# Substitutions in a nanobody against an archaeal ArnR1-like protein

The target is an ArnR1-like winged helix-turn-helix domain-containing protein from Archaea.

Target sequence: METRRSKLEIYLEVLKIVKGGTDKPTRIMYQANISWQPLMKILSSMVSQELIEEIDMTSGGRRRDKRTSRIYVITMKGEQVIRYFKGVKDFELKDVNIPL

Starting nanobody, numbered sequentially along the chain: EVQLVESGGGLVQAGDSLRLSCTASGRTYGAVPFAWFRQAPGKEREFVSVIVLYVDKTDYADSVRGRFSISADSAKNTVYLQMNSLKPEDTAVYYCAVRAPSTTVNPRIESDYDHWGQGTQVTVSS

This is the structural model for those sequences.
């Protein structure tokens, strides 16, 4: 059986990874097994659709400690999307816009 | 419309403990950073504490670290601030605030929060 993931499956997998508490984009990339550019498109799409939120965890103004630590966390809307697709897992949604 | 209601303020003596609550009603749209700020008489509003929901990350102003603890009960849509070892300099109106998603948020910065409660007075006497 071929195991290639559809664009929707990859999109939902990223969202589920973020729901699970993996918040750093490099770790999300590893867990989702996709390259950086597709991941950043997915994350940007999810932020613009309010499925996740981007938070700047940079703690201070010191240059040596100034690591931009952008993390991604799921929103209530993102959880609702996951629950929706869990309830229709045998149903293919043709009306969902996946910007991959 | 999001509404935030703080409660639990009051008059206490130095060394006492107090727990503040902030309950959100209406649609928060996944307001992920939940923060407490405070404003003492004659001073600007300052950051106290934040919890980033779903990832269980918290942060505190240096002046309260080790004495205050923030937590959340998502089932009740409520965030708590446990304040221990209170000092007279903790006297202030305490505000909770949330940020609607859609942009990058710095959780320590007051201007990054969209919705604010009306505040609850905490007075710590010597």
């Amino acid at each position: 059986m071929e195991t290639r993931r559809s664009k929707l499956e990859i999109y939902l997998e990223v969202l589920k990874i973020v729901k699970g508490g993996t918040d750093k984009p490099t770790r999300i990339m590893y867990q989702a097994n996709i390259s950086w550019q597709p991941l950043m498109k997915i994350l940007s799409s999810m932020v613009s659709q309010e499925l996740i939120e981007e938070i700047d965890m940079t703690s201070g103004g010191r240059r040596r400690d100034k690591r931009t630590s952008r993390i991604y966390v799921i929103t209530m809307k993102g959880e609702q999307v996951i629950r929706y697709f869990k309830g229709v897992k045998d149903f293919e949604l043709k009306d969902v816009n996946i910007p991959l | 419309e999001v509404q935030l209601v703080e409660s639990g303020g009051g008059l206490v003596q130095a060394g006492d403990s107090l727990r503040l609550s902030c309950t959100a009603s209406g649609r928060t749209y996944g307001a992920v950073p939940f923060a407490w700020f405070r404003q003492a008489p004659g001073k600007e509003r300052e950051f106290v504490s934040v919890i980033v929901l779903y990832v269980d990350k918290t942060d505190y102003a240096d002046s309260v670290r080790g004495r205050f603890s923030i937590s959340a009960d998502s089932a009740k849509n409520t965030v708590y601030l446990q304040m221990n070892s209170l000092k007279p300099e903790d006297t202030a109106v305490y505000y909770c605030a949330v940020r609607a998603p859609s942009t990058t948020v710095n959780p320590r910065i007051e201007s990054d929060y969209d919705h604010w409660g009306q505040g609850t007075q905490v007075t710590v006497s010597s």

All structures and binding effects here are computed predictions, not measurements.

## R99N and T103K

Problem: In the binder's CDR3, Arg99 grazes target Glu53, and Thr103 grazes target Glu53 and Glu54. Would R99N with T103K hurt binding?

Solution: No, the prediction is essentially unchanged, so the starting design stays. The candidate cannot be placed reliably, leaving its contacts unknown.

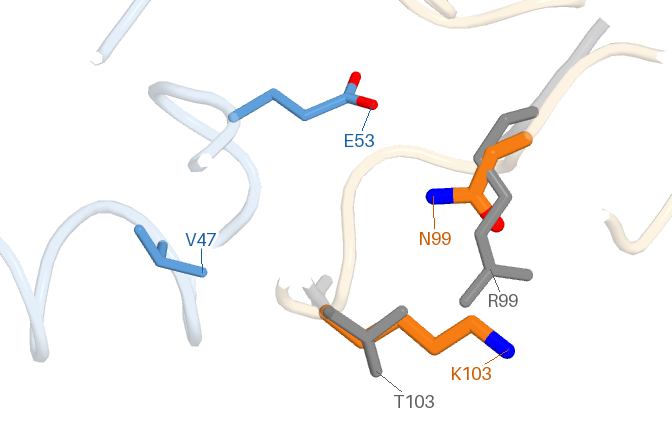
T103K and R99N, with old side chains gray, new ones orange, and target Val47 and Glu53 blue. Dashes in these pictures mark polar contacts in a single prediction; a bond that most other predictions lack is treated as absent in the text.

## P101R and V105H

Problem: In CDR3, Pro101 rests against target Glu53 and Thr75. Binder Val105 touches target Glu53 and pairs its backbone with Glu54 and Asp56. What verdict would you give P101R with V105H?

Solution: Unfavourable; predicted binding goes down. No dependable structure emerges, though larger side chains might disturb the backbone pairing.

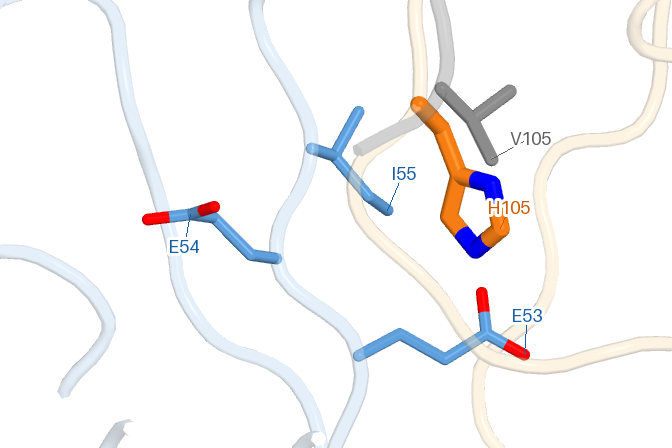
V105H beside target Glu53, Glu54 and Ile55.

## L53W and T104Y

Problem: CDR2's Leu53 brushes target Val73, while CDR3's Thr104 touches and hydrogen-bonds to target Glu54. True or false: L53W with T104Y strengthens binding.

Solution: False; modelled binding gets weaker. The geometry is uncertain, but losing threonine's hydrogen bond could contribute.

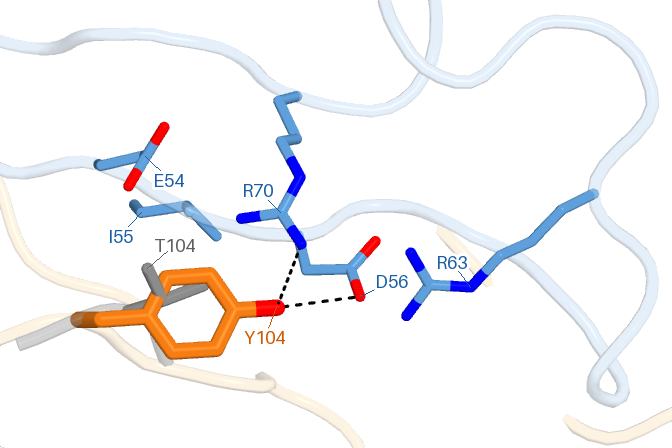
T104Y near target Glu54, Asp56 and Arg70.

## R99L and T104I

Problem: Binder Arg99 skims target Glu53, and binder Thr104 hydrogen-bonds to target Glu54. Does R99L with T104I make the nanobody stickier?

Solution: No, it is predicted to be less sticky. Its placement is unresolved, but isoleucine lacks threonine's hydroxyl, a plausible cost beside glutamate.

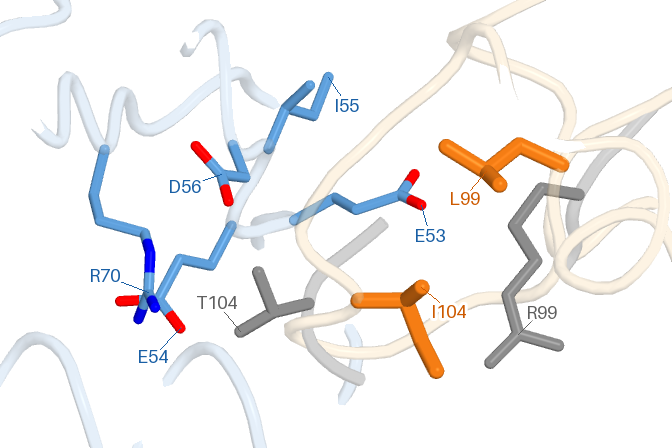
T104I and R99L, overlaid on the earlier design's pose, near target Glu53 and Glu54.

## V55Y and P101Y

Problem: CDR2's Val55 sits against target Val73, and CDR3's Pro101 against target Glu53 and Thr75. Would V55Y with P101Y hurt binding?

Solution: Yes, it's predicted to hurt. The rings may be too bulky, though there is no trustworthy structure to check.

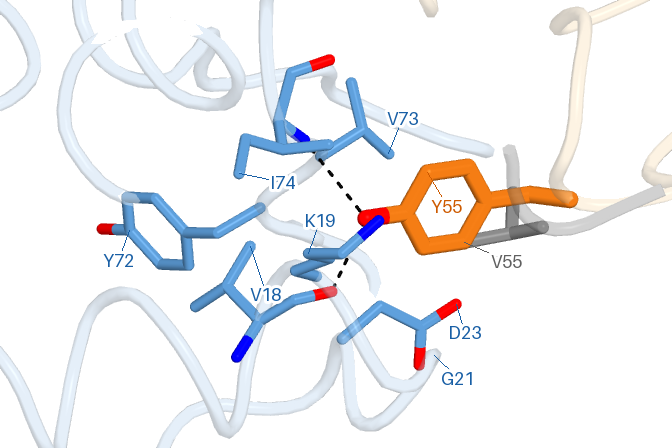
V55Y near target Asp23, Val73 and Ile74.

## G30Q and T103G

Problem: CDR1's Gly30 lightly touches target Glu53, Thr75 and Met76, while CDR3's Thr103 grazes target Glu53 and Glu54. What is your verdict on G30Q with T103G?

Solution: Favourable; predicted binding goes up, and both substitutions carry forward. Gln30 brushes target Met76, and Gly103 skims target Val47, Glu53 and Glu54. These faint contacts do not explain the gain.

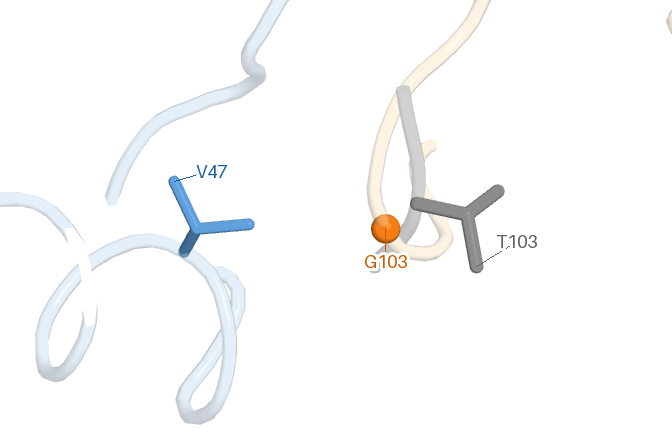
T103G beside target Val47.

## A31I and P107V

Problem: CDR1's Ala31 has no lasting target contact, and CDR3's Pro107 leans on target Ile55. True or false: A31I with P107V strengthens binding.

Solution: True, predicted binding improves greatly, making this the best design so far. Ile31 still has no steady partner, but Val107 touches target Met57 and forms a backbone hydrogen bond with target Asp56. Unlike proline, valine has a backbone NH to donate, which may explain that bond. Binder Gln30 also gains packing against target Thr75 and hydrogen bonds to the Ile74 and Met76 backbones. Neither substitution can take sole credit.

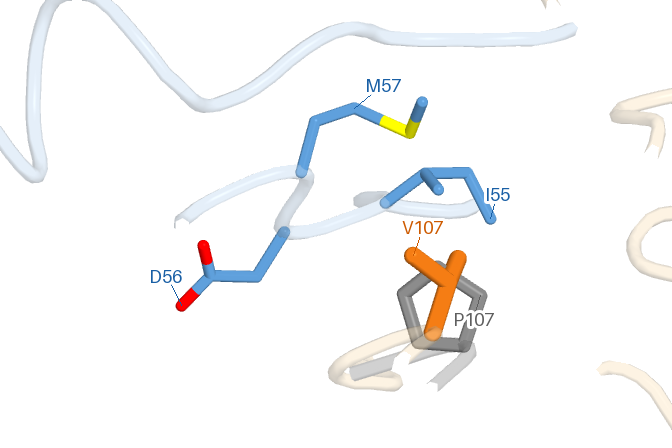
P107V alongside target Ile55, Asp56 and Met57.

## Q30Y and G103Y

Problem: Binder Gln30 now engages target Ile74 through Met76, and binder Gly103 hydrogen-bonds through its backbone to target Glu53 and Glu54. Does Q30Y with G103Y make the nanobody stickier?

Solution: No, far less sticky, by prediction. Tyr30 only grazes target Glu53 and Thr75, and Tyr103 target Glu54. Both positions lose their hydrogen bonds, as does binder Ser102 with target Glu53, suggesting that the rings displace the loops.

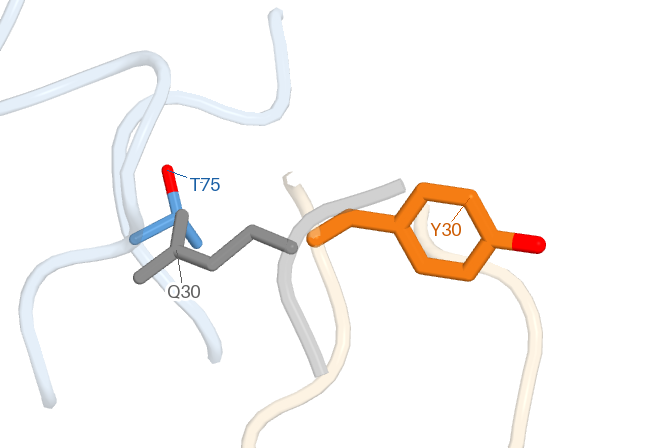
Q30Y near target Thr75, with the old binder overlaid on the new pose.

## D59N and P101V

Problem: CDR2's Asp59 just reaches target Met57, and CDR3's Pro101 now only brushes target Glu53 and Thr75. Would D59N with P101V hurt binding?

Solution: Yes, it's expected to hurt badly. Asn59 hydrogen-bonds to target Met57's backbone and Val101 grazes target Glu53, but binder Ser102 and Gly103 lose their backbone bonds to that glutamate. A shifted CDR3 may outweigh the new bond.

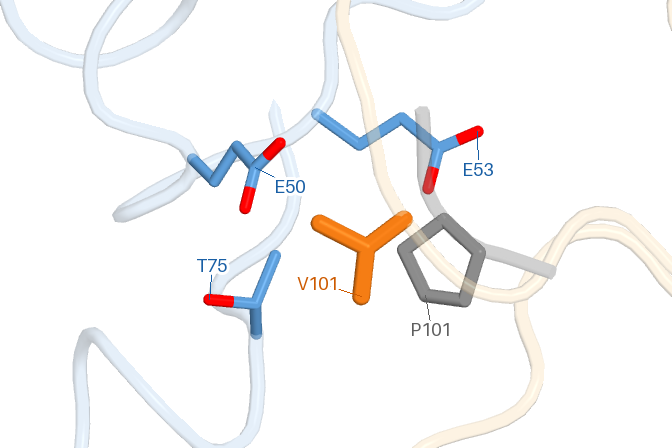
P101V near target Glu50, Glu53 and Thr75.

## Q30D and D59N

Problem: Binder Gln30 hydrogen-bonds to the target backbone at Ile74 and Met76, while binder Asp59 skims target Met57. How would you judge Q30D with D59N?

Solution: Very unfavourable; computed binding drops sharply. Asp30 keeps only its packing against target Met76, perhaps because it is shorter and lacks glutamine's amide. Asn59 again bonds to target Met57, and the same CDR3 bonds to target Glu53 vanish, so D59N may share the blame.

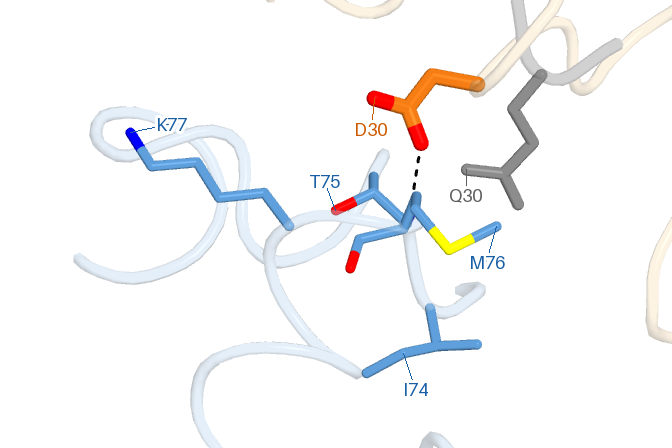
Q30D beside target Ile74, Thr75, Met76 and Lys77.

## V32R and P101A

Problem: CDR1's Val32 nestles against target Ile55 and Val73, while CDR3's Pro101 grazes target Glu53 and Thr75. True or false: V32R with P101A strengthens binding.

Solution: True, modelled binding improves, and both substitutions are kept. Arg32 lies against target Val73 and hydrogen-bonds to target Ile74's backbone, while Ala101 has no steady contact. Binder Ser102 gains a hydrogen bond to target Glu50, and binder Tyr29 and Pro33 settle on target Met76 and Ile55, respectively. Binder Gln30 loses its bonds to the target backbone, so arginine, with its greasy stem and polar tip, may be taking over that role.

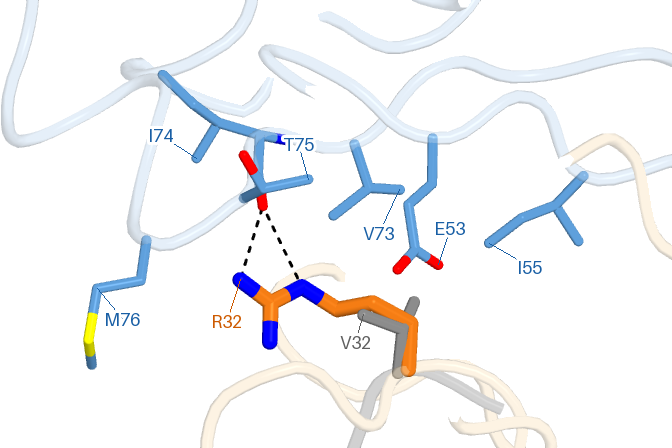
V32R near target Glu53, Ile55, Val73 and Ile74.

## V55I and N106K

Problem: Binder Val55 contacts target Val73, and CDR3's Asn106 rests on target Asp56. Does V55I with N106K make the nanobody stickier?

Solution: No, it is predicted to be about equally sticky, and neither is kept. Ile55 meets target Asp23 instead. Lys106 still rests on target Asp56 without forming a salt bridge, which may be why the added charge brings no evident benefit.

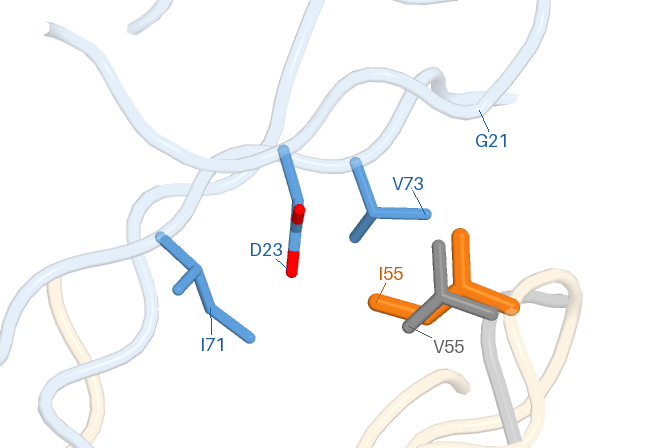
V55I near target Asp23 and Val73.

## L53Y and S102Y

Problem: Binder Leu53 brushes target Val73, and CDR3's Ser102 hydrogen-bonds to target Glu50. Would L53Y with S102Y hurt binding?

Solution: Yes, the predicted loss is large. Tyr53 finds no stable contact, and Tyr102 lies against target Glu50 and Thr75 without the hydrogen bond. Losing it may matter more than a new salt bridge between binder Arg32 and target Glu53.

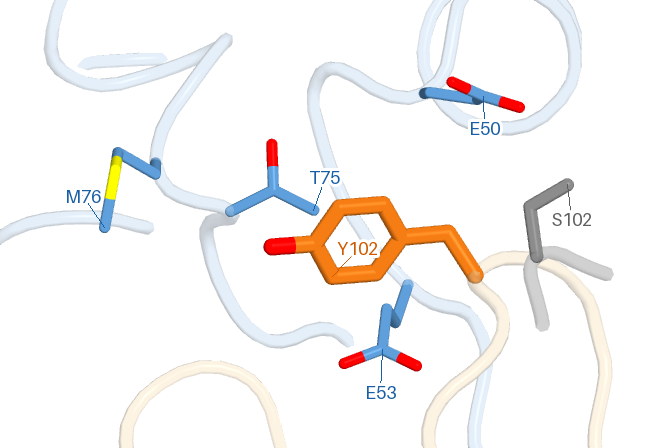
S102Y near target Glu50 and Thr75.

## L53Y and V107I

Problem: Binder Leu53 skims target Val73, while binder Val107 pairs backbones with target Asp56 and touches Met57. What verdict would you give L53Y with V107I?

Solution: Strongly unfavourable; predicted binding falls steeply. Ile107 preserves valine's contacts, but Tyr53 has no steady partner, and neighbouring binder Tyr54 loses its packing against target Ile74 and its hydrogen bond to target Lys19's backbone. That suggests a disturbed CDR2.

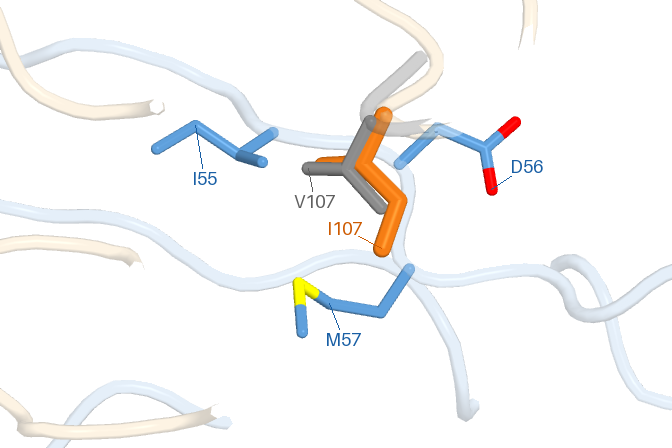
V107I alongside target Ile55, Asp56 and Met57.

## L53V and V55K

Problem: Binder Leu53 and Val55 both meet target Val73, the leucine only faintly. True or false: L53V with V55K strengthens binding.

Solution: False; computed binding gets much weaker. Lys55 gains a salt bridge with target Asp23 and a hydrogen bond to target Gly21's backbone. However, Val53 makes no steady contact, binder Arg32 leaves target Val73 and Ile74, and binder Tyr29 leaves target Met76. Those CDR1 losses may outweigh the gains.

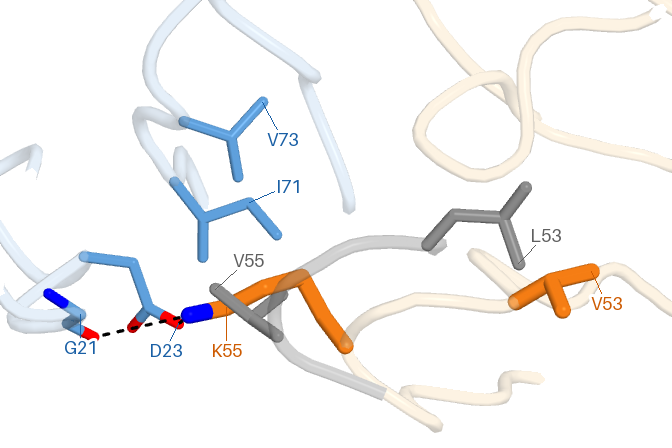
V55K and L53V near target Gly21, Asp23 and Val73.

## D59W and T104Y

Problem: Binder Asp59 grazes target Met57 and Ser59, and binder Thr104 hydrogen-bonds to target Glu54. Does D59W with T104Y make the nanobody stickier?

Solution: No, it is expected to be far less sticky. Trp59 covers target Met57 and Ile71, while Tyr104 reaches target Arg70 and hydrogen-bonds to Asp56 instead of Glu54. Binder Arg32, Pro33 and Val52 lose packing against target Val73, Ile55 and Met57, respectively, so the added bulk may unseat the hydrophobic contacts.

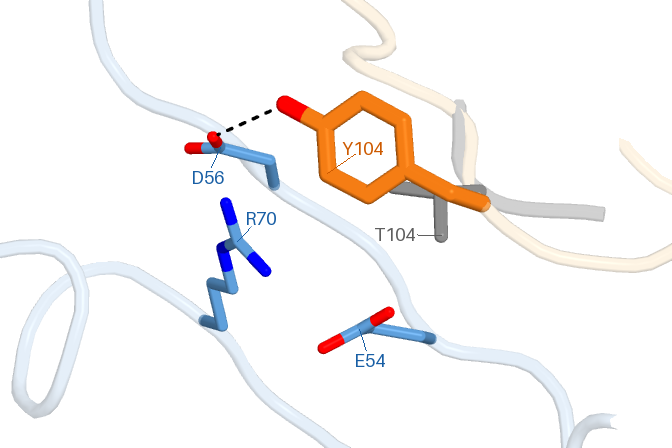
T104Y beside target Glu54, Asp56 and Arg70.

## T104Y and V107H

Problem: Binder Thr104 hydrogen-bonds to target Glu54, and binder Val107 engages target Asp56 and Met57. Would T104Y with V107H hurt binding?

Solution: Yes, it's predicted to hurt. His107 keeps valine's contacts, adding a hydrogen bond to target Asp56's backbone and packing against target Thr58. Tyr104 again trades the bond to target Glu54 for one to Asp56, plausibly a poor exchange.

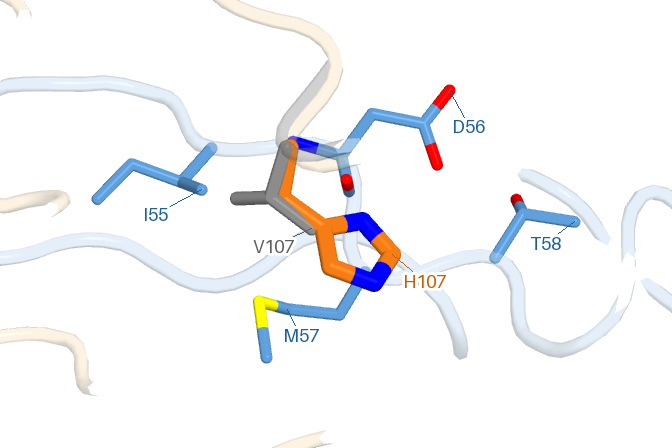
V107H beside target Asp56, Met57 and Thr58.

## The design with G30Q, A31I, V32R, P101A, T103G and P107V

The overall best design carries these substitutions and is predicted to bind far better than the start, with moderate confidence in its modelled interface.

Final sequence: EVQLVESGGGLVQAGDSLRLSCTASGRTYQIRPFAWFRQAPGKEREFVSVIVLYVDKTDYADSVRGRFSISADSAKNTVYLQMNSLKPEDTAVYYCAVRAASGTVNVRIESDYDHWGQGTQVTVSS

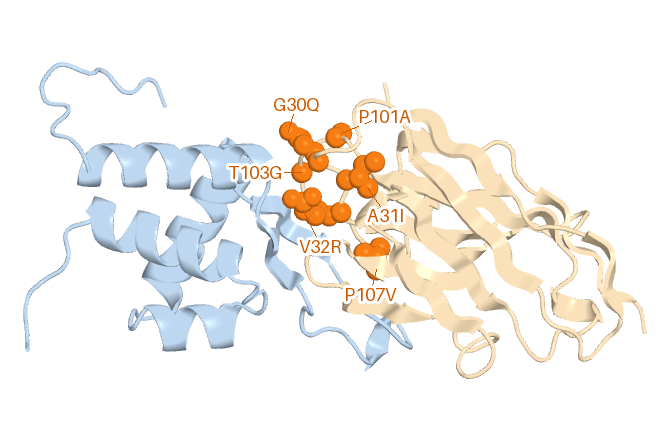
The final complex, with the target pale blue, the binder pale orange and changed side chains as orange spheres.

## What this target wants

The predictions favour a CDR3 whose backbone pairs with the target strand from Glu54 to Asp56. Binder Val105 and Val107 supply those hydrogen bonds, plus compact hydrophobic side chains for target Ile55 and Met57. Small hydroxyl-bearing residues at binder positions 102 and 104 suit target Glu50 and Glu54, and alanine at 101 and glycine at 103 may help the loop settle.

Around target Val73 and Ile74, the favoured binder offers a long hydrogen-bond donor in Arg32, an aromatic Tyr54 and a modest aliphatic residue at 55. Binder Pro33 and Val52 cover target Ile55, binder Tyr29 meets target Met76, and binder Lys57 supplies a positive charge for target Asp23.

The predictions discourage aromatic replacements across binder positions 101 to 105, and every candidate replacing binder Leu53, Asp59 or Thr104 fares worse. Because substitutions come in pairs, these individual preferences remain inferences. More broadly, the predictions rarely reward a new salt bridge or a larger contact that costs existing packing and hydrogen bonds.